Q: The target is an RNA polymerase sigma-70 region 4 domain-containing protein from Streptomyces.

Target sequence: MATQDDVKKIRKDYDEALAGAEVARAKALAQAADQMPQKDIIEATGYSRETVRRIIIEGRKLLATEG

Starting antibody Fv, numbered sequentially along each chain: VH: QVQLVQSGAEVKKPGSSVKVSCKASGGSISNSAIGWVRQAPGQGLEWVGSVIVKLGTTNYARKFQGRVTITADKSSNIAYMELTSLRFEDTAVYYCARAPESFGAAVFPLALGALDVWGQGTTVTVSS VL: QSALTQPPSASGSPGQSVTISCTGTYNDVGRLVQVSWYQQHAGKVPKLMIFESSLRPSGVPDRFSGSKSGNTASLTVSGLQAEDEADYYCSSFDFLRFSVVFGGGTKLTVL

Modelled complex:
Amino acid sequence: MATQDDVKKIRKDYDEALAGAEVARAKALAQAADQMPQKDIIEATGYSRETVRRIIIEGRKLLATEG
Amino acid sequence: QVQLVQSGAEVKKPGSSVKVSCKASGGSISNSAIGWVRQAPGQGLEWVGSVIVKLGTTNYARKFQGRVTITADKSSNIAYMELTSLRFEDTAVYYCARAPESFGAAVFPLALGALDVWGQGTTVTVSS
Amino acid sequence: QSALTQPPSASGSPGQSVTISCTGTYNDVGRLVQVSWYQQHAGKVPKLMIFESSLRPSGVPDRFSGSKSGNTASLTVSGLQAEDEADYYCSSFDFLRFSVVFGGGTKLTVL
């Protein structure tokens, strides 16, 4: 049977995995933007144009700080 | 372009079972989770459960544990929800909805991301 | 009782902005990474308006915006139009229930 400490750990691991996935998505979409029109990214993701633009900007910042 | 079309309305007696189908067209559900949400007359949205299609992993709201079975058949592109031991309180519209990988399904195998495409709903009436 | 608390109603006149709140009861909302918002017109199926607290899917007007601060997520509808009259639901994952949960819904009236 799961303990309260087990649930806290599951939540923490989940939050960290989600943050990592958001970073990976941002980098991937920024790199995709170098290879294809933004229109194609919008179609592939189903995100709004503004959402795609925001994620690409974030991804470019992240890639720049990795040097 | 993905559309979800559900089976037709059902009238059931207390103690019986119902199985609602949800067929996808215009795209595969293989990389999606399918969630089921119900809405009793005049009430809000209530989570029933889900299946992550690629993994077969299910998550059921505690209220339905032991009475609900959610499945998906990748080859036919159809998901199903079966609810047993029906009660008057199960009278509701039952929706299926998709969470694709791009909306978080790949990140949360046990939890859904956002439900971007919804079926038209299936009215289930439990009446004696 | 819902794990996410919404006001039962909200209203505004055309052209105004209206904000609908969604407050977690048992969750640390500041730690939630995904809050979704759904619009449902009378007799219609729900439609996704916001995912991941502030992102919009294709086909949703930019006058719909979402944010999260502290224990509360917010949906803001700016430039209010008659067609915005609908019920609005927030949704998130509740780690105590280990389940998706919905707020109780907010009926938005356009005056």

Every structure and outcome here is a computed prediction, and nothing has been measured.

What does heavy-chain S102D + light-chain F98M do?

A: Predicted affinity falls, so the start remains the working design. The edits add a negative charge to CDR-H3 and remove an aromatic ring from CDR-L3. Neither design settles into a reliable pose, so contacts cannot explain the drop.

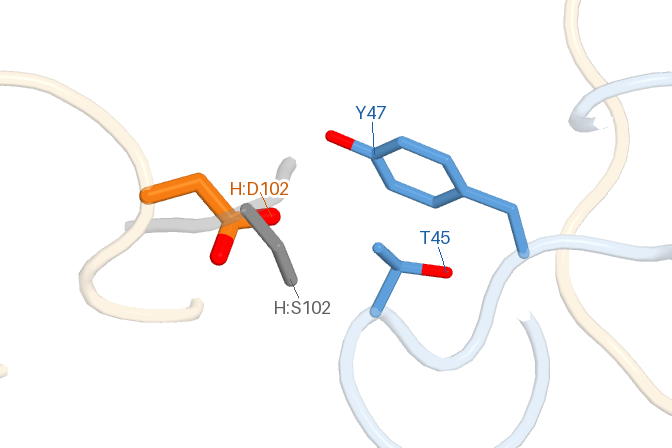
Heavy-chain S102D near target Thr45 and Tyr47, with the old side chain gray, the new one orange and target residues blue. The close-ups each come from a single predicted structure, whose polar contacts are dashed; the text goes by what most predictions agree on, which may be fewer bonds.

Q: And heavy-chain F103T + light-chain S54P?

A: This variant is expected to be a weaker binder and is set aside. CDR-H3 loses a large ring and CDR-L2 gains a rigid proline, but the pose is still too uncertain to say why it suffers.

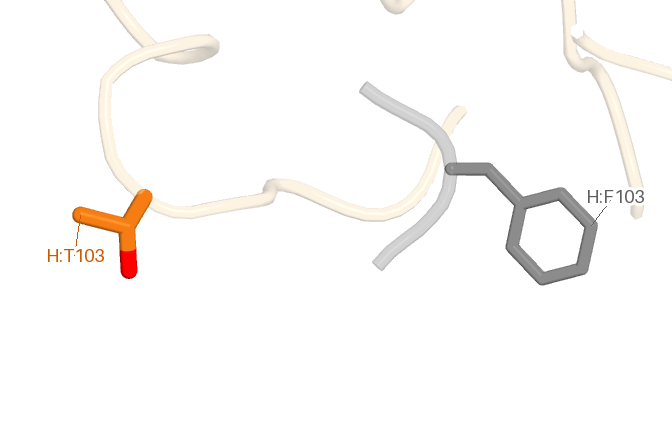
Heavy-chain F103T, with the old binder overlaid on the new pose and no target residue close enough to draw.

Q: What about light-chain S58Y?

A: The modelled interface improves, and this becomes the working design. A credible pose now emerges, in which CDR-L2's Tyr58 rests against target Ile42 and Gly46 and forms a backbone-to-backbone hydrogen bond with Gly46. Glycine leaves the target's backbone exposed, probably suiting a broad ring better than a small serine.

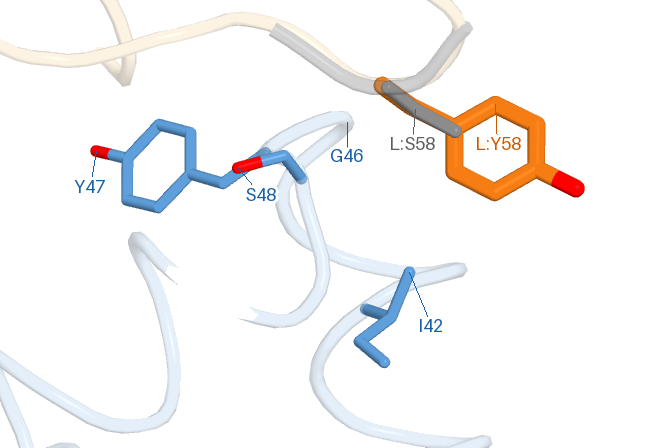
Light-chain S58Y with target Ile42, Gly46, Tyr47 and Ser48.

Q: How does heavy-chain P100K fare?

A: It is predicted to be harmful, so proline stays. Pro100 has no lasting contact with the target, yet with lysine the pose becomes uncertain. Proline may help by holding CDR-H3 in shape.

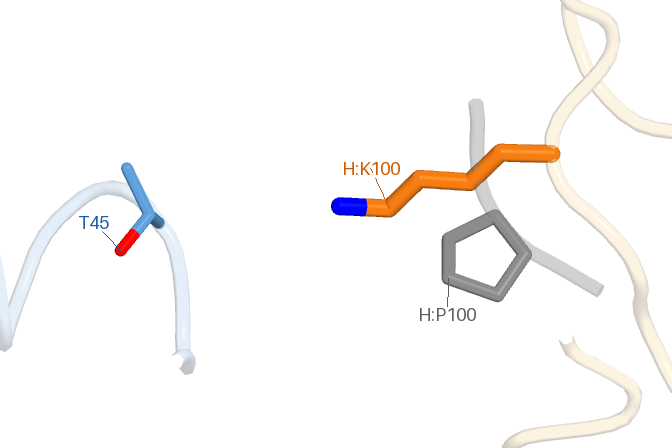
Heavy-chain P100K near target Thr45.

Q: What happens with light-chain R31K + R56T?

A: Predicted affinity rises, and both edits are kept. In CDR-L1, Lys31 retains the backbone hydrogen bond to target Arg11, shedding both a like-charge encounter with that residue and a salt bridge to target Asp15.

In CDR-L2, Thr56 gives up a salt bridge to target Glu50 but keeps the backbone bonds to target Ser48 and Thr51, and adds side-chain hydrogen bonds to both. Less repulsion and a well-placed hydroxyl may outweigh the lost bridges, though either edit could be responsible.

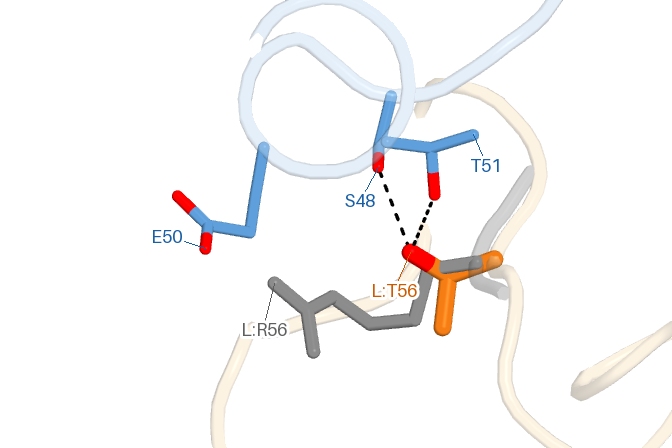
Light-chain R56T with target Ser48, Glu50 and Thr51.

Q: And heavy-chain L110M + light-chain L32N?

A: The modelled interface deteriorates, and neither is kept. Heavy-chain position 110 has no persistent target contact either way. Light-chain Asn32 leans on target Asp15 and Leu18 but loses leucine's backbone bond to target Arg11. Light-chain Tyr26 picks up Arg11, while light-chain Val29 lets go of target Val7, Lys8 and Arg11, suggesting an unfavorable shift of CDR-L1.

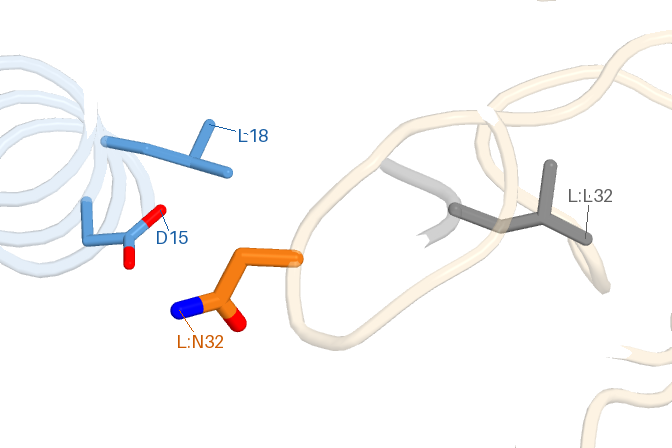
Light-chain L32N with target Asp15 and Leu18, the old binder overlaid on the new pose.

Q: What comes of heavy-chain S102H + V107P?

A: The pair is predicted to boost binding and joins the working design. His102 drops serine's contacts with target Arg25 and Tyr47, while Pro107 lies against target Tyr14 instead of Ala17 and Ala21. Heavy-chain Phe103 gains a backbone bond to Tyr47, and heavy-chain Ala105 settles against target Ala21 and Glu22.

CDR-H3 seems to seat itself better, perhaps stiffened by proline, although the two edits cannot be separated. That apparently offsets the light chain's lost contacts with target Arg11, Tyr14 and Arg54.

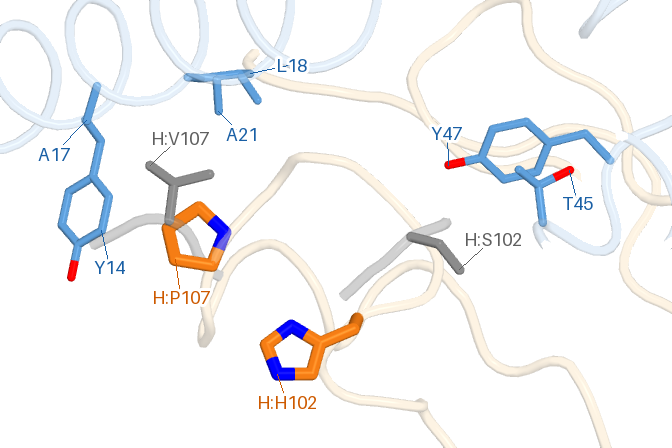
Heavy-chain S102H + V107P with target residues including Tyr14, Ala17, Ala21 and Tyr47.

Q: How about light-chain L32M + L55D?

A: Predicted affinity falls sharply, so both leucines stay. Asp55 still touches target Thr51 and adds salt bridges to target Arg25 and Arg54. However, Met32 only grazes target Arg11, losing the backbone bond, and light-chain Val33 and Gln34 come away from target Arg11 and Leu18. A loosened CDR-L1, or the cost of stripping water from aspartate, could outweigh the new bridges.

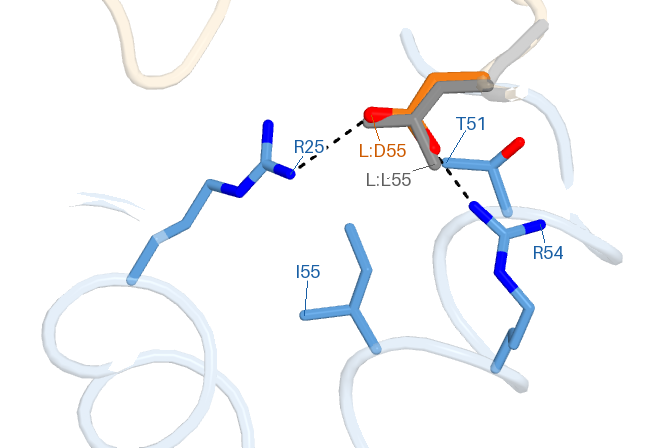
Light-chain L55D with target Arg25, Thr51, Arg54 and Ile55.

Q: What does heavy-chain F108A do?

A: It is predicted to be harmless but no real help, so the working design keeps phenylalanine. Phe108 only brushes target Tyr14, whereas Ala108 makes a backbone hydrogen bond to it. The ring appears to contribute little.

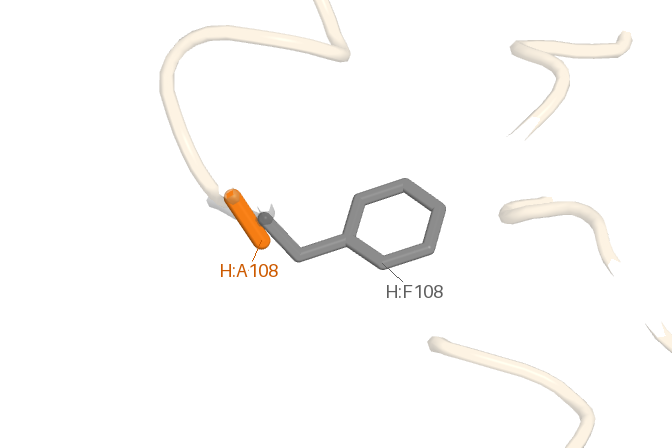
Heavy-chain F108A, with no target residue near enough to draw.

Q: And heavy-chain A99G + light-chain V33I?

A: This variant is expected to be a much weaker binder and is dropped. Light-chain Ile33 adds target Tyr14 to valine's contact with Arg11, and the light chain gains other contacts with target Arg11 and Arg54. Heavy-chain position 99 has no stable target contact, but heavy-chain Phe103 loses its hold on target Gly46 and Tyr47. Glycine may loosen the base of CDR-H3, or isoleucine may shift the fit.

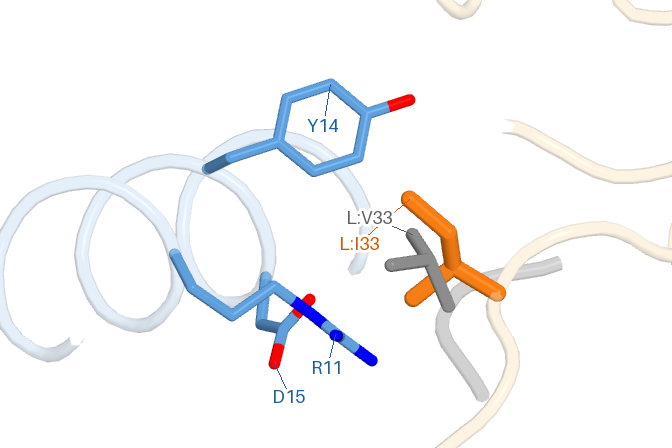
Light-chain V33I with target Arg11, Tyr14 and Asp15.

Q: What about light-chain F51P?

A: The modelled interface deteriorates severely, so Phe51 stays. This framework residue sits against target Tyr47, and with proline no dependable pose remains. Proline removes the aromatic contact and may also distort the strand leading into CDR-L2.

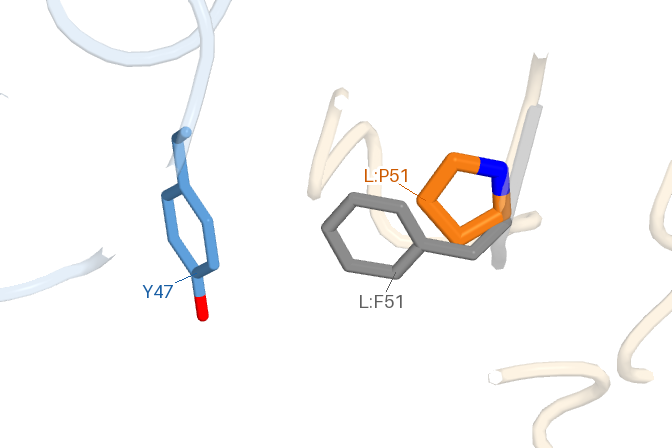
Light-chain F51P with target Tyr47, the variant overlaid on the earlier design's pose.

Q: How does light-chain K31G + T56L fare?

A: It is predicted to diminish binding greatly and is not kept. Gly31 loses the backbone bond to target Arg11. Leu56 preserves the backbone bonds to target Ser48 and Thr51 but has no hydroxyl for the side-chain ones. Light-chain Tyr26 and Leu32 gain contacts, while light-chain Val33 and Phe95 lose theirs with target Arg11 and Ile10. Both edits remove hydrogen bonds, so either may be to blame.

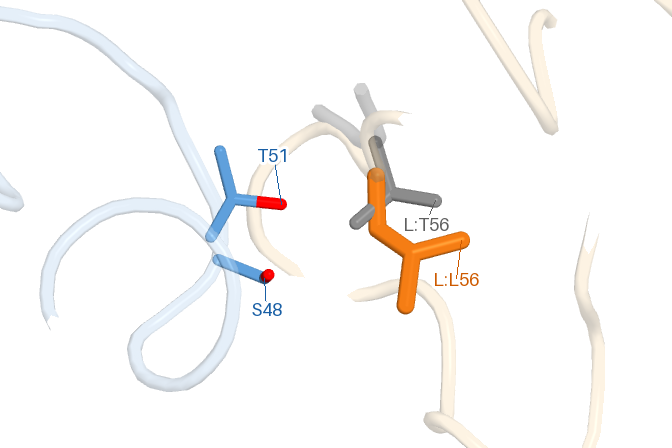
Light-chain T56L with target Ser48 and Thr51.

Q: And light-chain V33Q?

A: Predicted affinity rises, making this the working design. Valine rests against target Arg11, whereas glutamine's longer, polar side chain hydrogen-bonds to target Asp15. Light-chain Val29 regains its backbone bond to Arg11, and light-chain Asp62 no longer sits close to the like charge of target Glu50. An amide seems well matched to this charged stretch of helix.

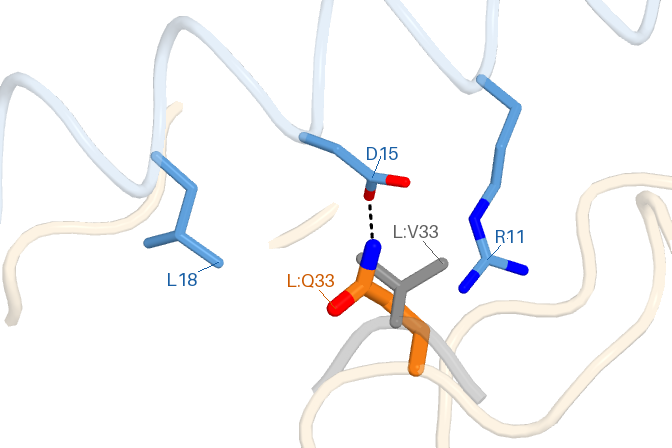
Light-chain V33Q with target Arg11, Asp15 and Leu18.

Q: What happens with light-chain P57V + Y58A?

A: The pair is predicted to be harmful, and the working design stands. Position 57 only skims target Gly46, Tyr47 and Ser48 with either residue. Ala58 keeps both contacts with Gly46 but cannot reach target Ile42, and light-chain Gln33 gains a contact with target Arg11. Losing the ring is a plausible cause, though proline's rigidity may also matter.

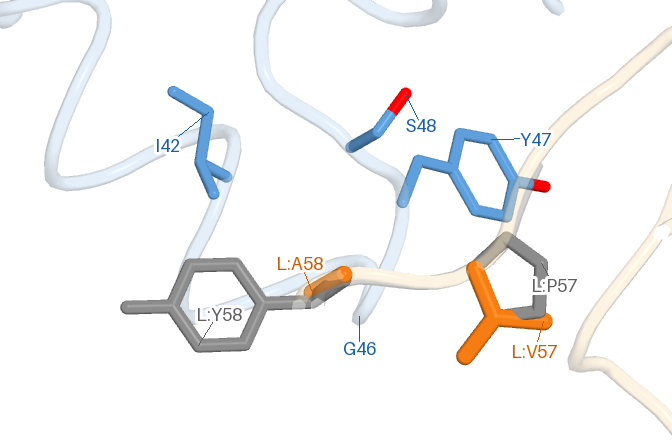
Light-chain P57V + Y58A with target Ile42, Gly46, Tyr47 and Ser48.

Q: What about heavy-chain A105G + light-chain V29I?

A: Predicted affinity falls steeply, and both are discarded. Heavy-chain Ala105 fits against target Ala21 and Glu22, and light-chain Val29 against target Val7, Lys8 and Arg11, but the variant has no trustworthy pose. Glycine may slacken CDR-H3, or isoleucine may crowd a snug site.

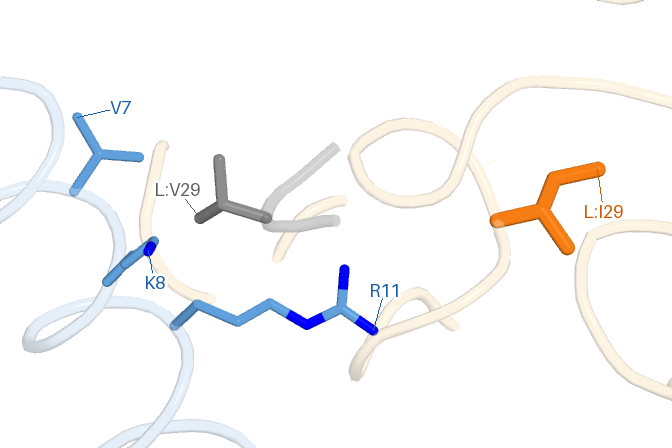
Light-chain V29I with target Val7, Lys8 and Arg11, the variant overlaid on the earlier design's pose.

Q: Which design is best overall?

A: The working design, carrying heavy-chain S102H + V107P and light-chain R31K + V33Q + R56T + S58Y. It has a confidently modelled interface and is expected to be a far stronger binder than the start.

Its sequence: VH: QVQLVQSGAEVKKPGSSVKVSCKASGGSISNSAIGWVRQAPGQGLEWVGSVIVKLGTTNYARKFQGRVTITADKSSNIAYMELTSLRFEDTAVYYCARAPEHFGAAPFPLALGALDVWGQGTTVTVSS VL: QSALTQPPSASGSPGQSVTISCTGTYNDVGKLQQVSWYQQHAGKVPKLMIFESSLTPYGVPDRFSGSKSGNTASLTVSGLQAEDEADYYCSSFDFLRFSVVFGGGTKLTVL

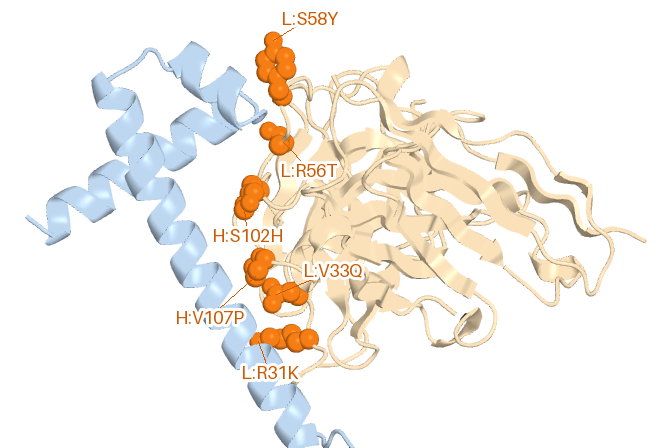
The final complex, with the target pale blue, the binder pale orange and side chains that differ from the start as orange spheres.

Q: What does this target want from a binder?

A: Around the target's loop from Gly46 to Ser48, the predictions favor aromatic rings and close hydrogen bonds. Light-chain Tyr58 covers target Ile42 and Gly46, light-chain Phe51 and heavy-chain Phe103 meet target Tyr47, and the small hydroxyl side chain of light-chain Thr56 bonds to target Ser48 and Thr51.

Along the target's first helix, they favor backbone bonds to Arg11 from light-chain Val29 and Lys31, and an amide at light-chain position 33 for Asp15. Compact heavy-chain Ala105 and Pro107 fit against target Ala21 and Tyr14, with heavy-chain Leu110 and light-chain Phe95 adding nonpolar cover around Tyr14. Light-chain Asp28 and Glu52 supply negative partners for target Lys8 and Arg25.

The predictions argue against replacing heavy-chain Pro100 with lysine or light-chain Phe51 with proline. From paired edits only, they also caution against adding glycines to the loops, disturbing light-chain Leu32, and gaining salt bridges at the expense of a close fit.